A methionine at the end of a helix anchors a hydrophobic patch on the target, an NYN domain-containing protein from Actinomycetes. This patch and the arginine-rich loop beside it form the site for a 70-residue minibinder. All structures and changes in binding described here are computed from modelled interfaces, and none is measured.

Target sequence: MTTYLLIDGENIDATLGMSVLGRRPNPDERPRWDRVLGFPEEAWGVSARGLFFLNASSGQMPMSFVQALLAMNFHPIPLASDGDEKVVDVGIQRTLEAIGEQQDGDVLLASHDGDFVPQVEALLQQGRRVGVLCFREFLSAQLAELDGIEIYDLESDVQAFNTALPRVKIIPLYQFDPTKYL

Starting binder sequence: RREEARRLERELERIAREQGYSKTSAYFQDKLSGIFSLEDFDEALEELKERDPVFRRAWELFLRLQAARQ

Structure prediction before any mutation:
């Protein structure tokens, strides 16, 4: 049994900068990737193979960044295409499909993108365990609605940050305690 | 070549343990996690190397190890 942690790093960083902060993140505001890679052990009791997807189509992929991923025990997957493809999205989709062809394999996916709904739904229907690591309020509604999907917040569940982020937390009605506001 | 890679691995493991980490990857995970962005990574890496000489040496040894493994 292998558990795969698939990381859409650009999606995570762009959502942090554009949607959470409204500006470019400082280094101390970025996720502690050691906690992300360790989260499958903490939550699911398993170690995971960390696959870090990178868009290398521009040809400007710094080798130092690839070496840093290797040094942190991620498997870097630099992808390039001549066309207009979203190469990381296609790479992750094909990876999810390949996992579905194996005898077993569970998945943690770090992304907000709804492009993965067909592949994630197919895995869930096969009885695979699938979780998403994200900022909950920015996750695709179509992913969030899939039956059986597990959703883990990068800040509150993974505890991936050393700095409190300026987020508005949506309160589910069944958890609402008005006395905290009086 | 293989002997060089094993020597570099052992030295990296020694540095990581001296710094309080159980293995080399845990050491690098802690040091590199906060600077992970494609846009400013090289600058942030150089700043880390300047302020942390133990990391600078470990990083240089890691690059040599990767070259020796090819």

In the starting model, the binder's second helix lays F28, Q29, L32 and S33 against a surface that includes target D34, A68, A71 and M72. The following loop places F36 in the hydrophobic patch and S37, E39 and D40 by the arginines. The binder's third and fourth helices cover the target helix from S64 to A71. Each variant is made from, and compared with, the working design, meaning the best design so far.

L38P, in the binder loop, leaves predicted binding essentially unchanged. The leucine rests against target F65, whereas proline has no lasting contact. Binder F36 also loses target A68 and L69, and binder S37 loses its hydrogen bond to target R30. A stiffer loop might offset these losses, but the contacts alone do not explain the tie. Leucine is retained.

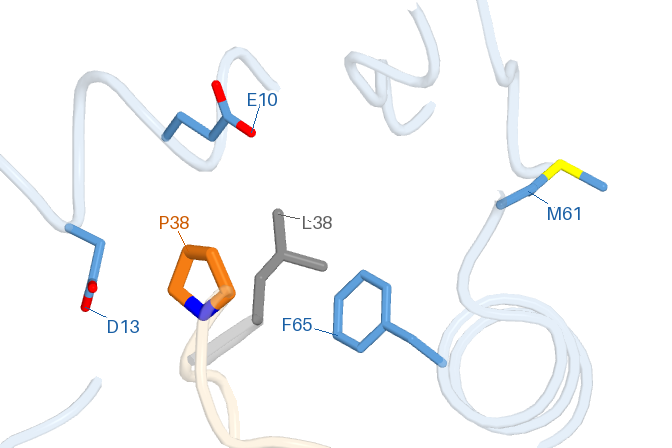
L38P near target M61 and F65, with the old side chain in gray, the new one in orange and target residues in blue. These views use one predicted model apiece and draw its polar contacts as dashes; some don't hold up in repeat predictions, and the text doesn't count them.

The loop substitution S37D is expected to enhance affinity. Serine hydrogen-bonds to target R30, while aspartate forms salt bridges with both R24 and R30. Matching the charge of these arginines appears to outweigh two costs: the carboxylate lies near target D13, and binder D40 gives up its own salt bridge to R30. This variant becomes the working design.

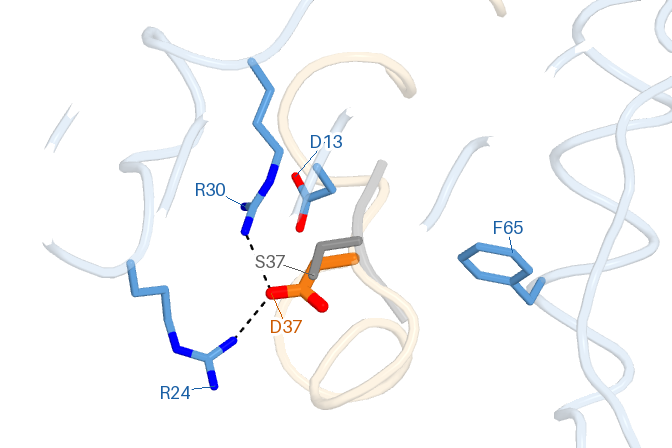
S37D with target D13, R24, R30 and F65.

With G34P, at the start of the binder loop, predicted binding is improved. Glycine only grazes target P27, R30 and R32, but the proline ring sits against R32. Binder D30 gains a salt bridge to that arginine, and binder S33 recovers a hydrogen bond to target D34. Proline restricts a backbone that glycine leaves flexible, so it may hold the loop in a suitable shape. G34P is carried forward.

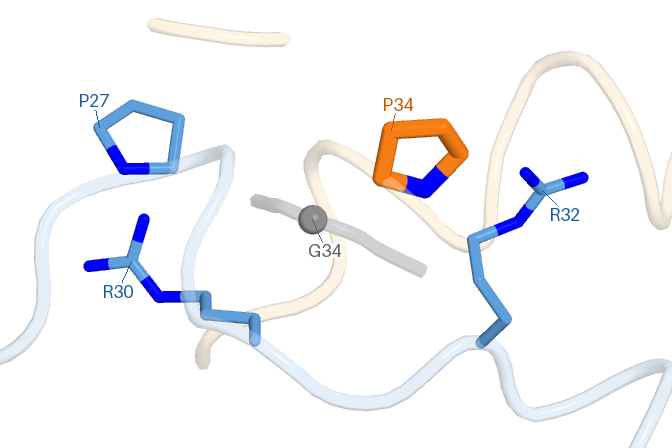
G34P beside target P27, R30 and R32.

The F36W variant scores below the working design. Phenylalanine nestles among target W33, F52, F65, A68, L69 and M72. Tryptophan keeps most of these and adds a backbone hydrogen bond to target R30, but it loses F52, and binder S33 loses a hydrogen bond to target D34. The larger ring probably fits the pocket less well, and F36 stays.

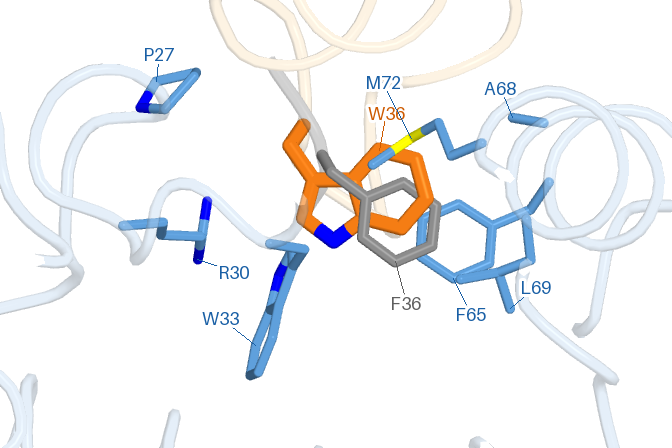
F36W among target R30, W33, F65, A68, L69 and M72.

S33I, at the end of the second helix, improves predicted binding. Serine touches target R32 and hydrogen-bonds to D34, whereas isoleucine lies against R32, W33, D34 and M72. The wider nonpolar contact seems to be worth more than those hydrogen bonds, even though binder D30 loses its salt bridge to target R32 and binder F36 loses target F52. The working design now carries S33I/G34P/S37D.

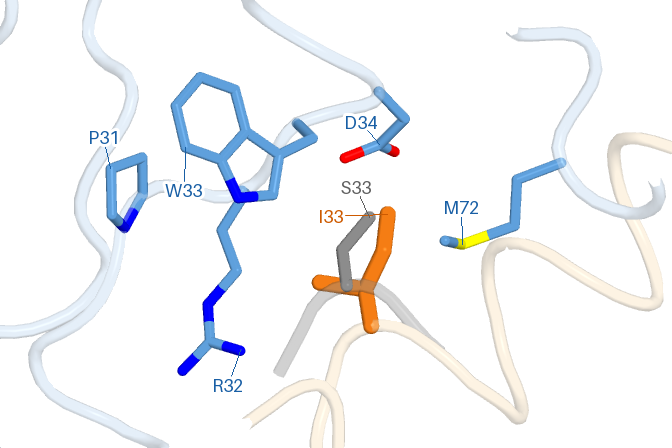
S33I with target P31, R32, W33, D34 and M72.

Predicted binding is sharply reduced by A26S, in the second helix. Neither residue makes a persistent contact with the target, so the interface offers no direct explanation. Serine is more polar than alanine and less inclined to form helices, and it may unsettle the binder's own fold. Alanine is kept.

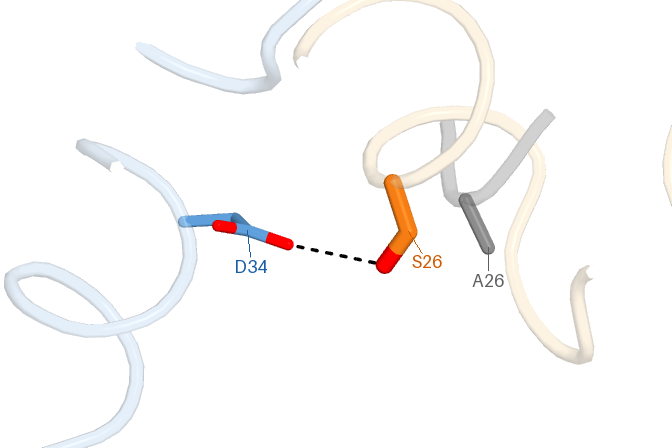
A26S and target D34.

L38A scores far below the working design and is discarded. In this background, leucine covers target M61, P62 and F65, none of which alanine holds. Binder I33 loses target D34 and binder F36 loses target W33 and A68, although the salt bridge from binder D30 returns. Proline also lacked contacts here, yet was tolerated in the starting design. Leucine may matter more in the altered loop, or proline may supply a rigidity that alanine cannot.

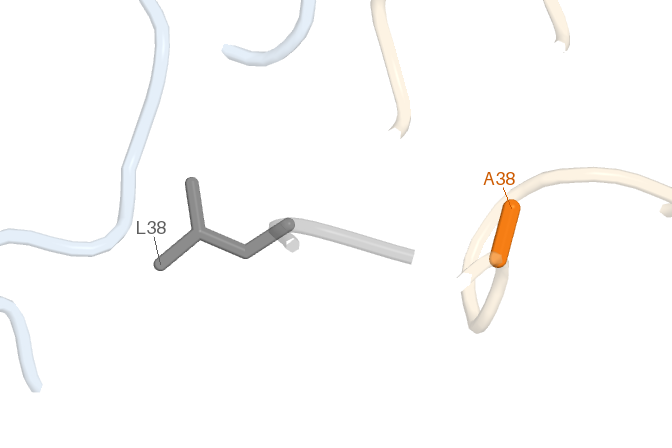
L38A, with the earlier binder superposed on the new pose and no target residue near enough to draw.

L32F, in the second helix, is expected to reduce affinity greatly. Both side chains meet target A68 and M72, but with phenylalanine present, binder I33 loses M72 and binder F36 loses A68. The ring adds no new partner and probably crowds its neighbors off the shared surface. The working design keeps L32.

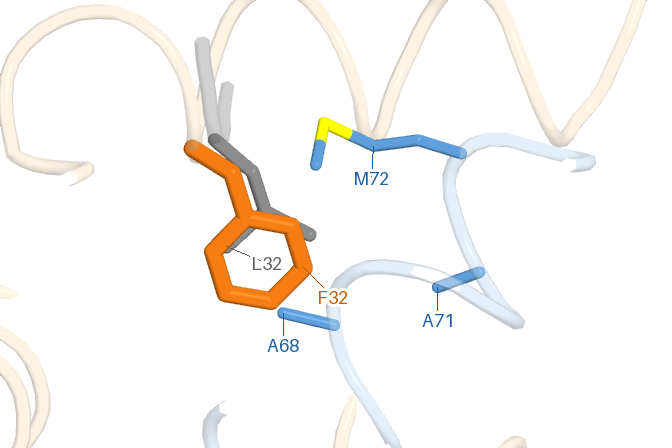
L32F facing target A68, A71 and M72.

For F41S, in the third helix, predicted binding is strongly reduced. Phenylalanine spans target S64, F65 and A68, while serine only brushes P62, S64 and F65. Contacts shift elsewhere too: binder L32 and I33 both lose target M72, which binder S25 picks up, and binder W59 gains target A71. The ring, which is retained, may therefore help seat the whole binder.

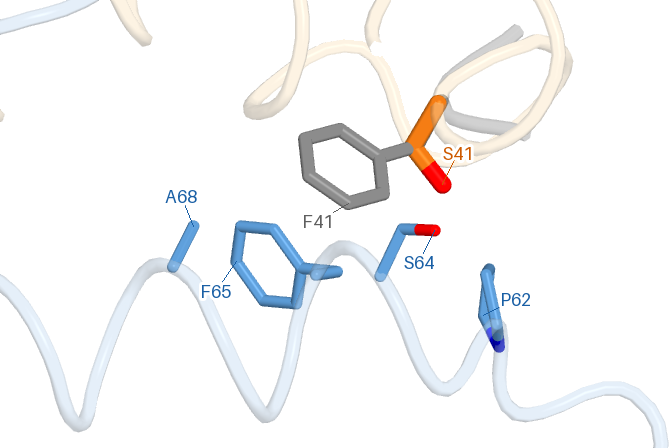
F41S with target P62, S64, F65 and A68.

L38E brings a large reduction in predicted binding and is not adopted. Glutamate abandons target M61, P62 and F65 for P27, and binder F36 loses target A68. A carboxylate is costly to bury against such a nonpolar surface and, like alanine, glutamate lacks the backbone restraint that might have compensated in the proline variant.

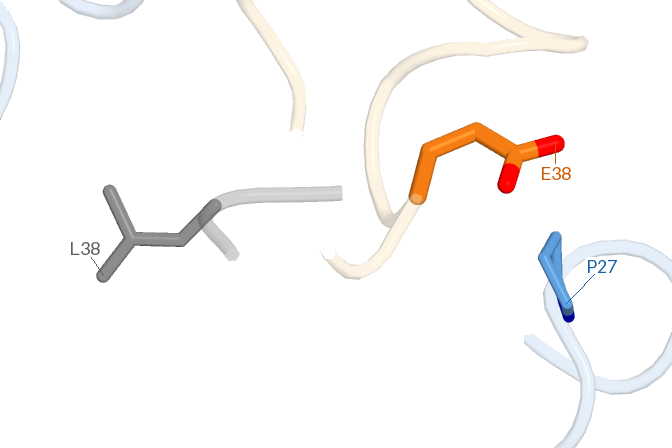
L38E near target P27, with the earlier binder superposed on the new pose.

The loop variant I35Y scores far below the working design. Neither side chain has a stable partner on the target, but the second helix rearranges its contacts. Binder Q29 loses its hydrogen bond to the backbone of target M72, binder L32 loses M72, and binder I33 loses target D34, while S25 and Q29 form new contacts. The bulky tyrosine may act indirectly by shifting this helix. Isoleucine remains.

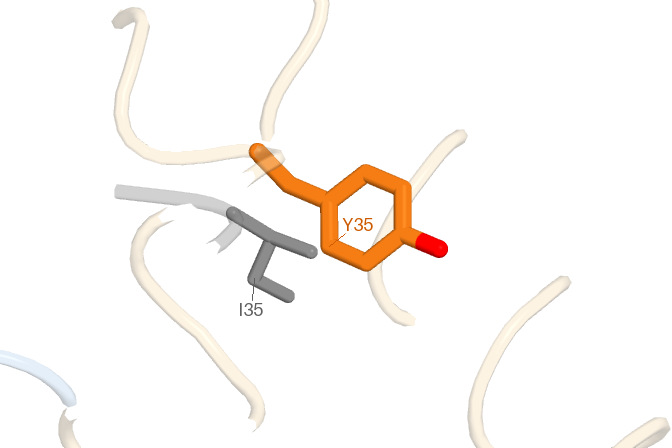
I35Y, with no target residue close enough to be shown.

Predicted binding is about the same with Q66E, near the end of the fourth helix. Glutamine lies against target Q67, and glutamate merely skims L70. This peripheral contact appears to contribute little, and the working design stays as it is.

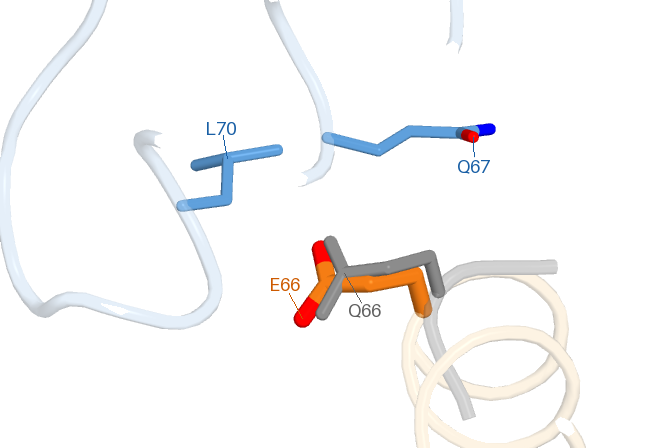
Q66E alongside target Q67 and L70.

P34V is expected to reduce affinity by a wide margin. In the current model, proline makes only glancing contact with target P27 and R32, and valine does the same. The difference appears next door, where binder I33 loses target D34 and M72. This suggests that proline, which is kept, serves mainly to shape the backbone and position its neighbor.

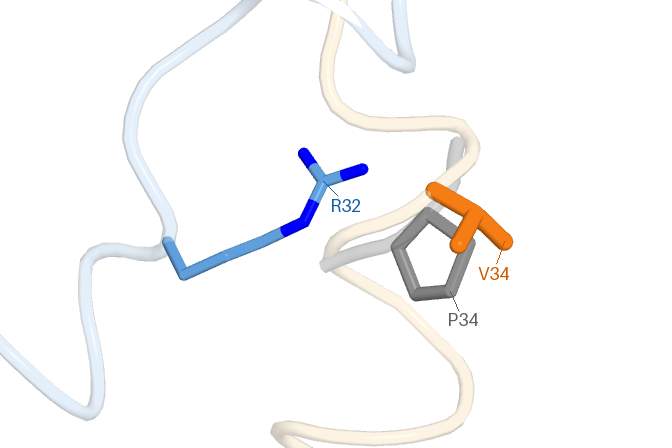
P34V next to target R32.

P34E also scores far below the working design. Glutamate forms a salt bridge with target R32, which proline hardly contacts, but binder I33 again loses target D34 and M72. An added charge pair apparently cannot replace the geometry that proline provides, and the substitution is dropped.

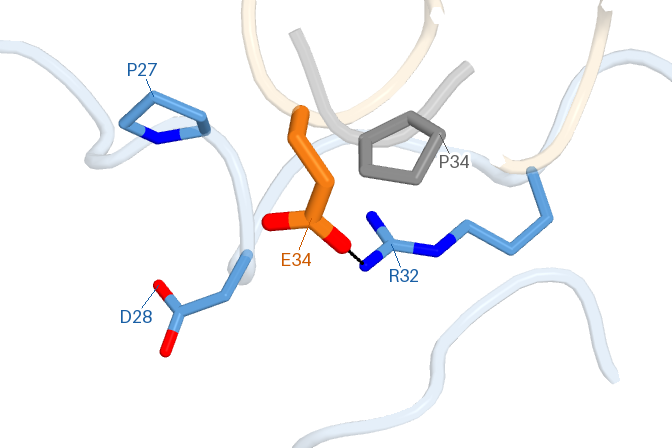
P34E with target P27, D28 and R32.

With L32N, predicted binding is greatly reduced. Asparagine leaves target A68 and M72 and lies loosely by P27, D28 and R32. Binder I33 loses target R32, D34 and M72, while binder I35 moves onto F65, L69 and M72, implying a different docking arrangement. Together with L32F, this suggests that the position needs both the hydrophobicity and the moderate size of leucine, which stays.

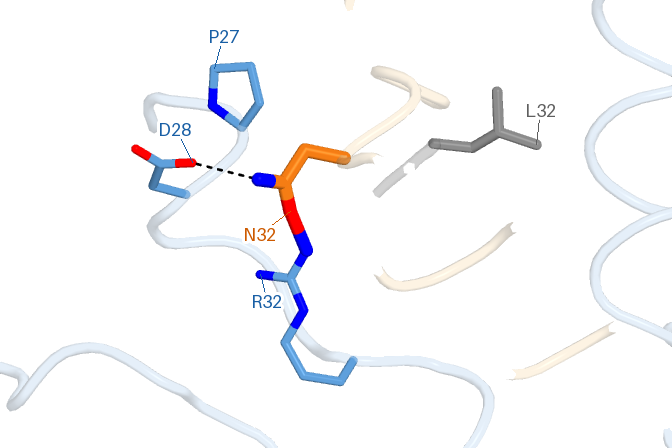
L32N near target P27, D28 and R32, with the earlier binder superposed on the new pose.

D42H, in the third helix, scores far below the working design and is set aside. Aspartate hydrogen-bonds to target S64, whereas histidine finds no consistent partner. A short carboxylate is a good acceptor for a serine, and this bond may secure the edge of the hydrophobic contact made by binder F41.

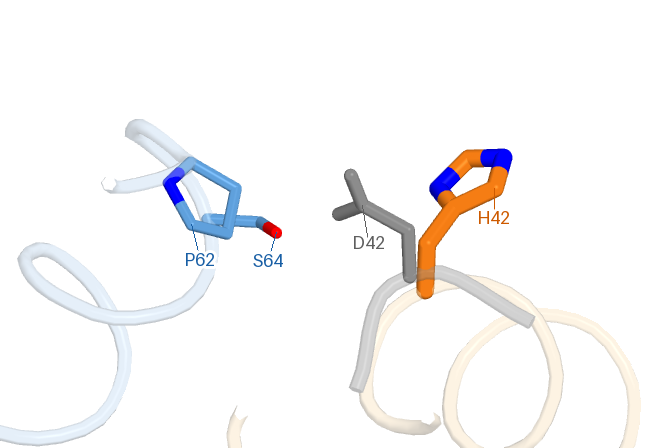
D42H beside target P62 and S64.

F62W, in the fourth helix, reduces predicted binding. Phenylalanine rests on target Q67, L70 and A71. Tryptophan keeps the last two and exchanges packing against Q67 for hydrogen bonds to its backbone and side chain. Such bonds compete with water and may not repay the altered fit, so F62 is retained.

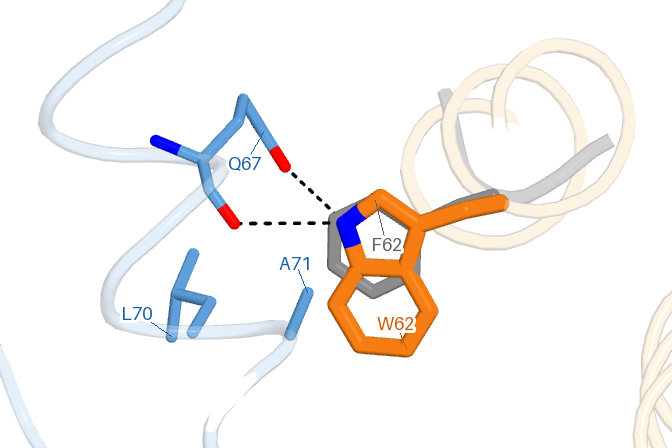
F62W with target Q67, L70 and A71.

S25L, in the second helix, is expected to reduce affinity severely. Serine scarcely reaches target A71, M72 and N73, while leucine settles against M72 and N73. The only contact lost is between binder L38 and target P62. The larger side chain might tilt the binder, but the contacts do not account for so large an effect. Serine is kept.

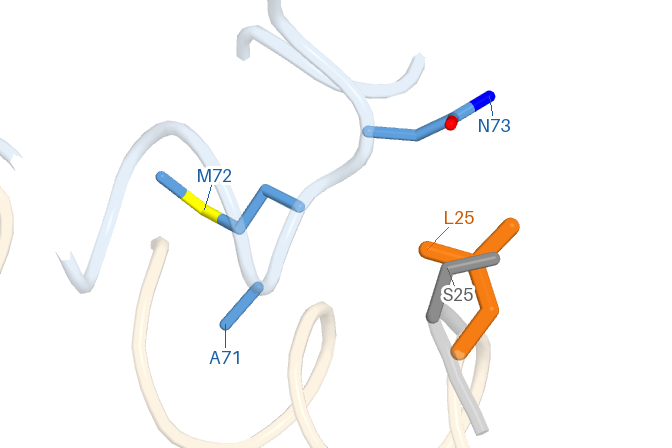
S25L near target A71, M72 and N73.

The best design overall is S33I/G34P/S37D, which scores far above the starting binder and has a confidently predicted interface.

Final binder sequence: RREEARRLERELERIAREQGYSKTSAYFQDKLIPIFDLEDFDEALEELKERDPVFRRAWELFLRLQAARQ

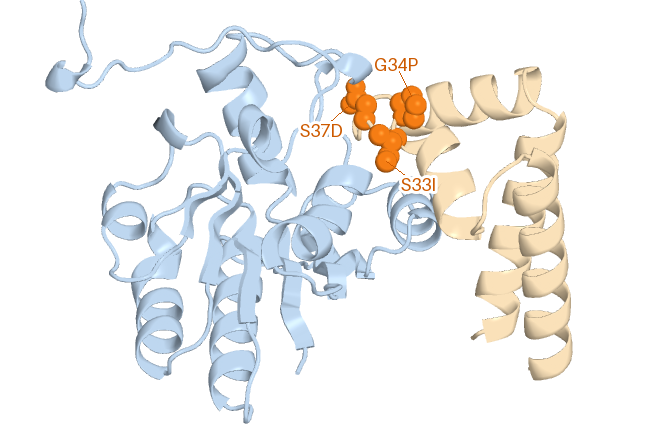
The final complex, with the target in pale blue, the binder in pale orange and the side chains of S33I/G34P/S37D as orange spheres.

Against this target, the predictions favor a closely fitted hydrophobic core. Binder F36 occupies the pocket lined by target W33, F65, A68, L69 and M72, and the aliphatic binder residues L32 and I33 share M72. Binder L38 and F41 flank target F65, while W59 and F62 cover the target helix around Q67. At the rim, the models favor acidic groups with specific partners: binder D37 with target R30, and binder D42 with target S64. Binder E39 also pairs with target R24, although no variant tests it. Proline is preferred at binder position 34, probably for the shape it gives the loop, whereas position 66 accepts glutamine or glutamate.

The predictions disfavor larger aromatic side chains at binder positions 32, 36 and 62, polar replacements at 32, 38 and 41, and truncation to alanine at 38. They also argue for care at binder S25, A26 and I35, which are sensitive despite having little contact with the target. A new hydrogen bond, salt bridge or nonpolar contact is not enough by itself, and the favored designs are those that keep the hydrophobic core seated around target F65 and M72.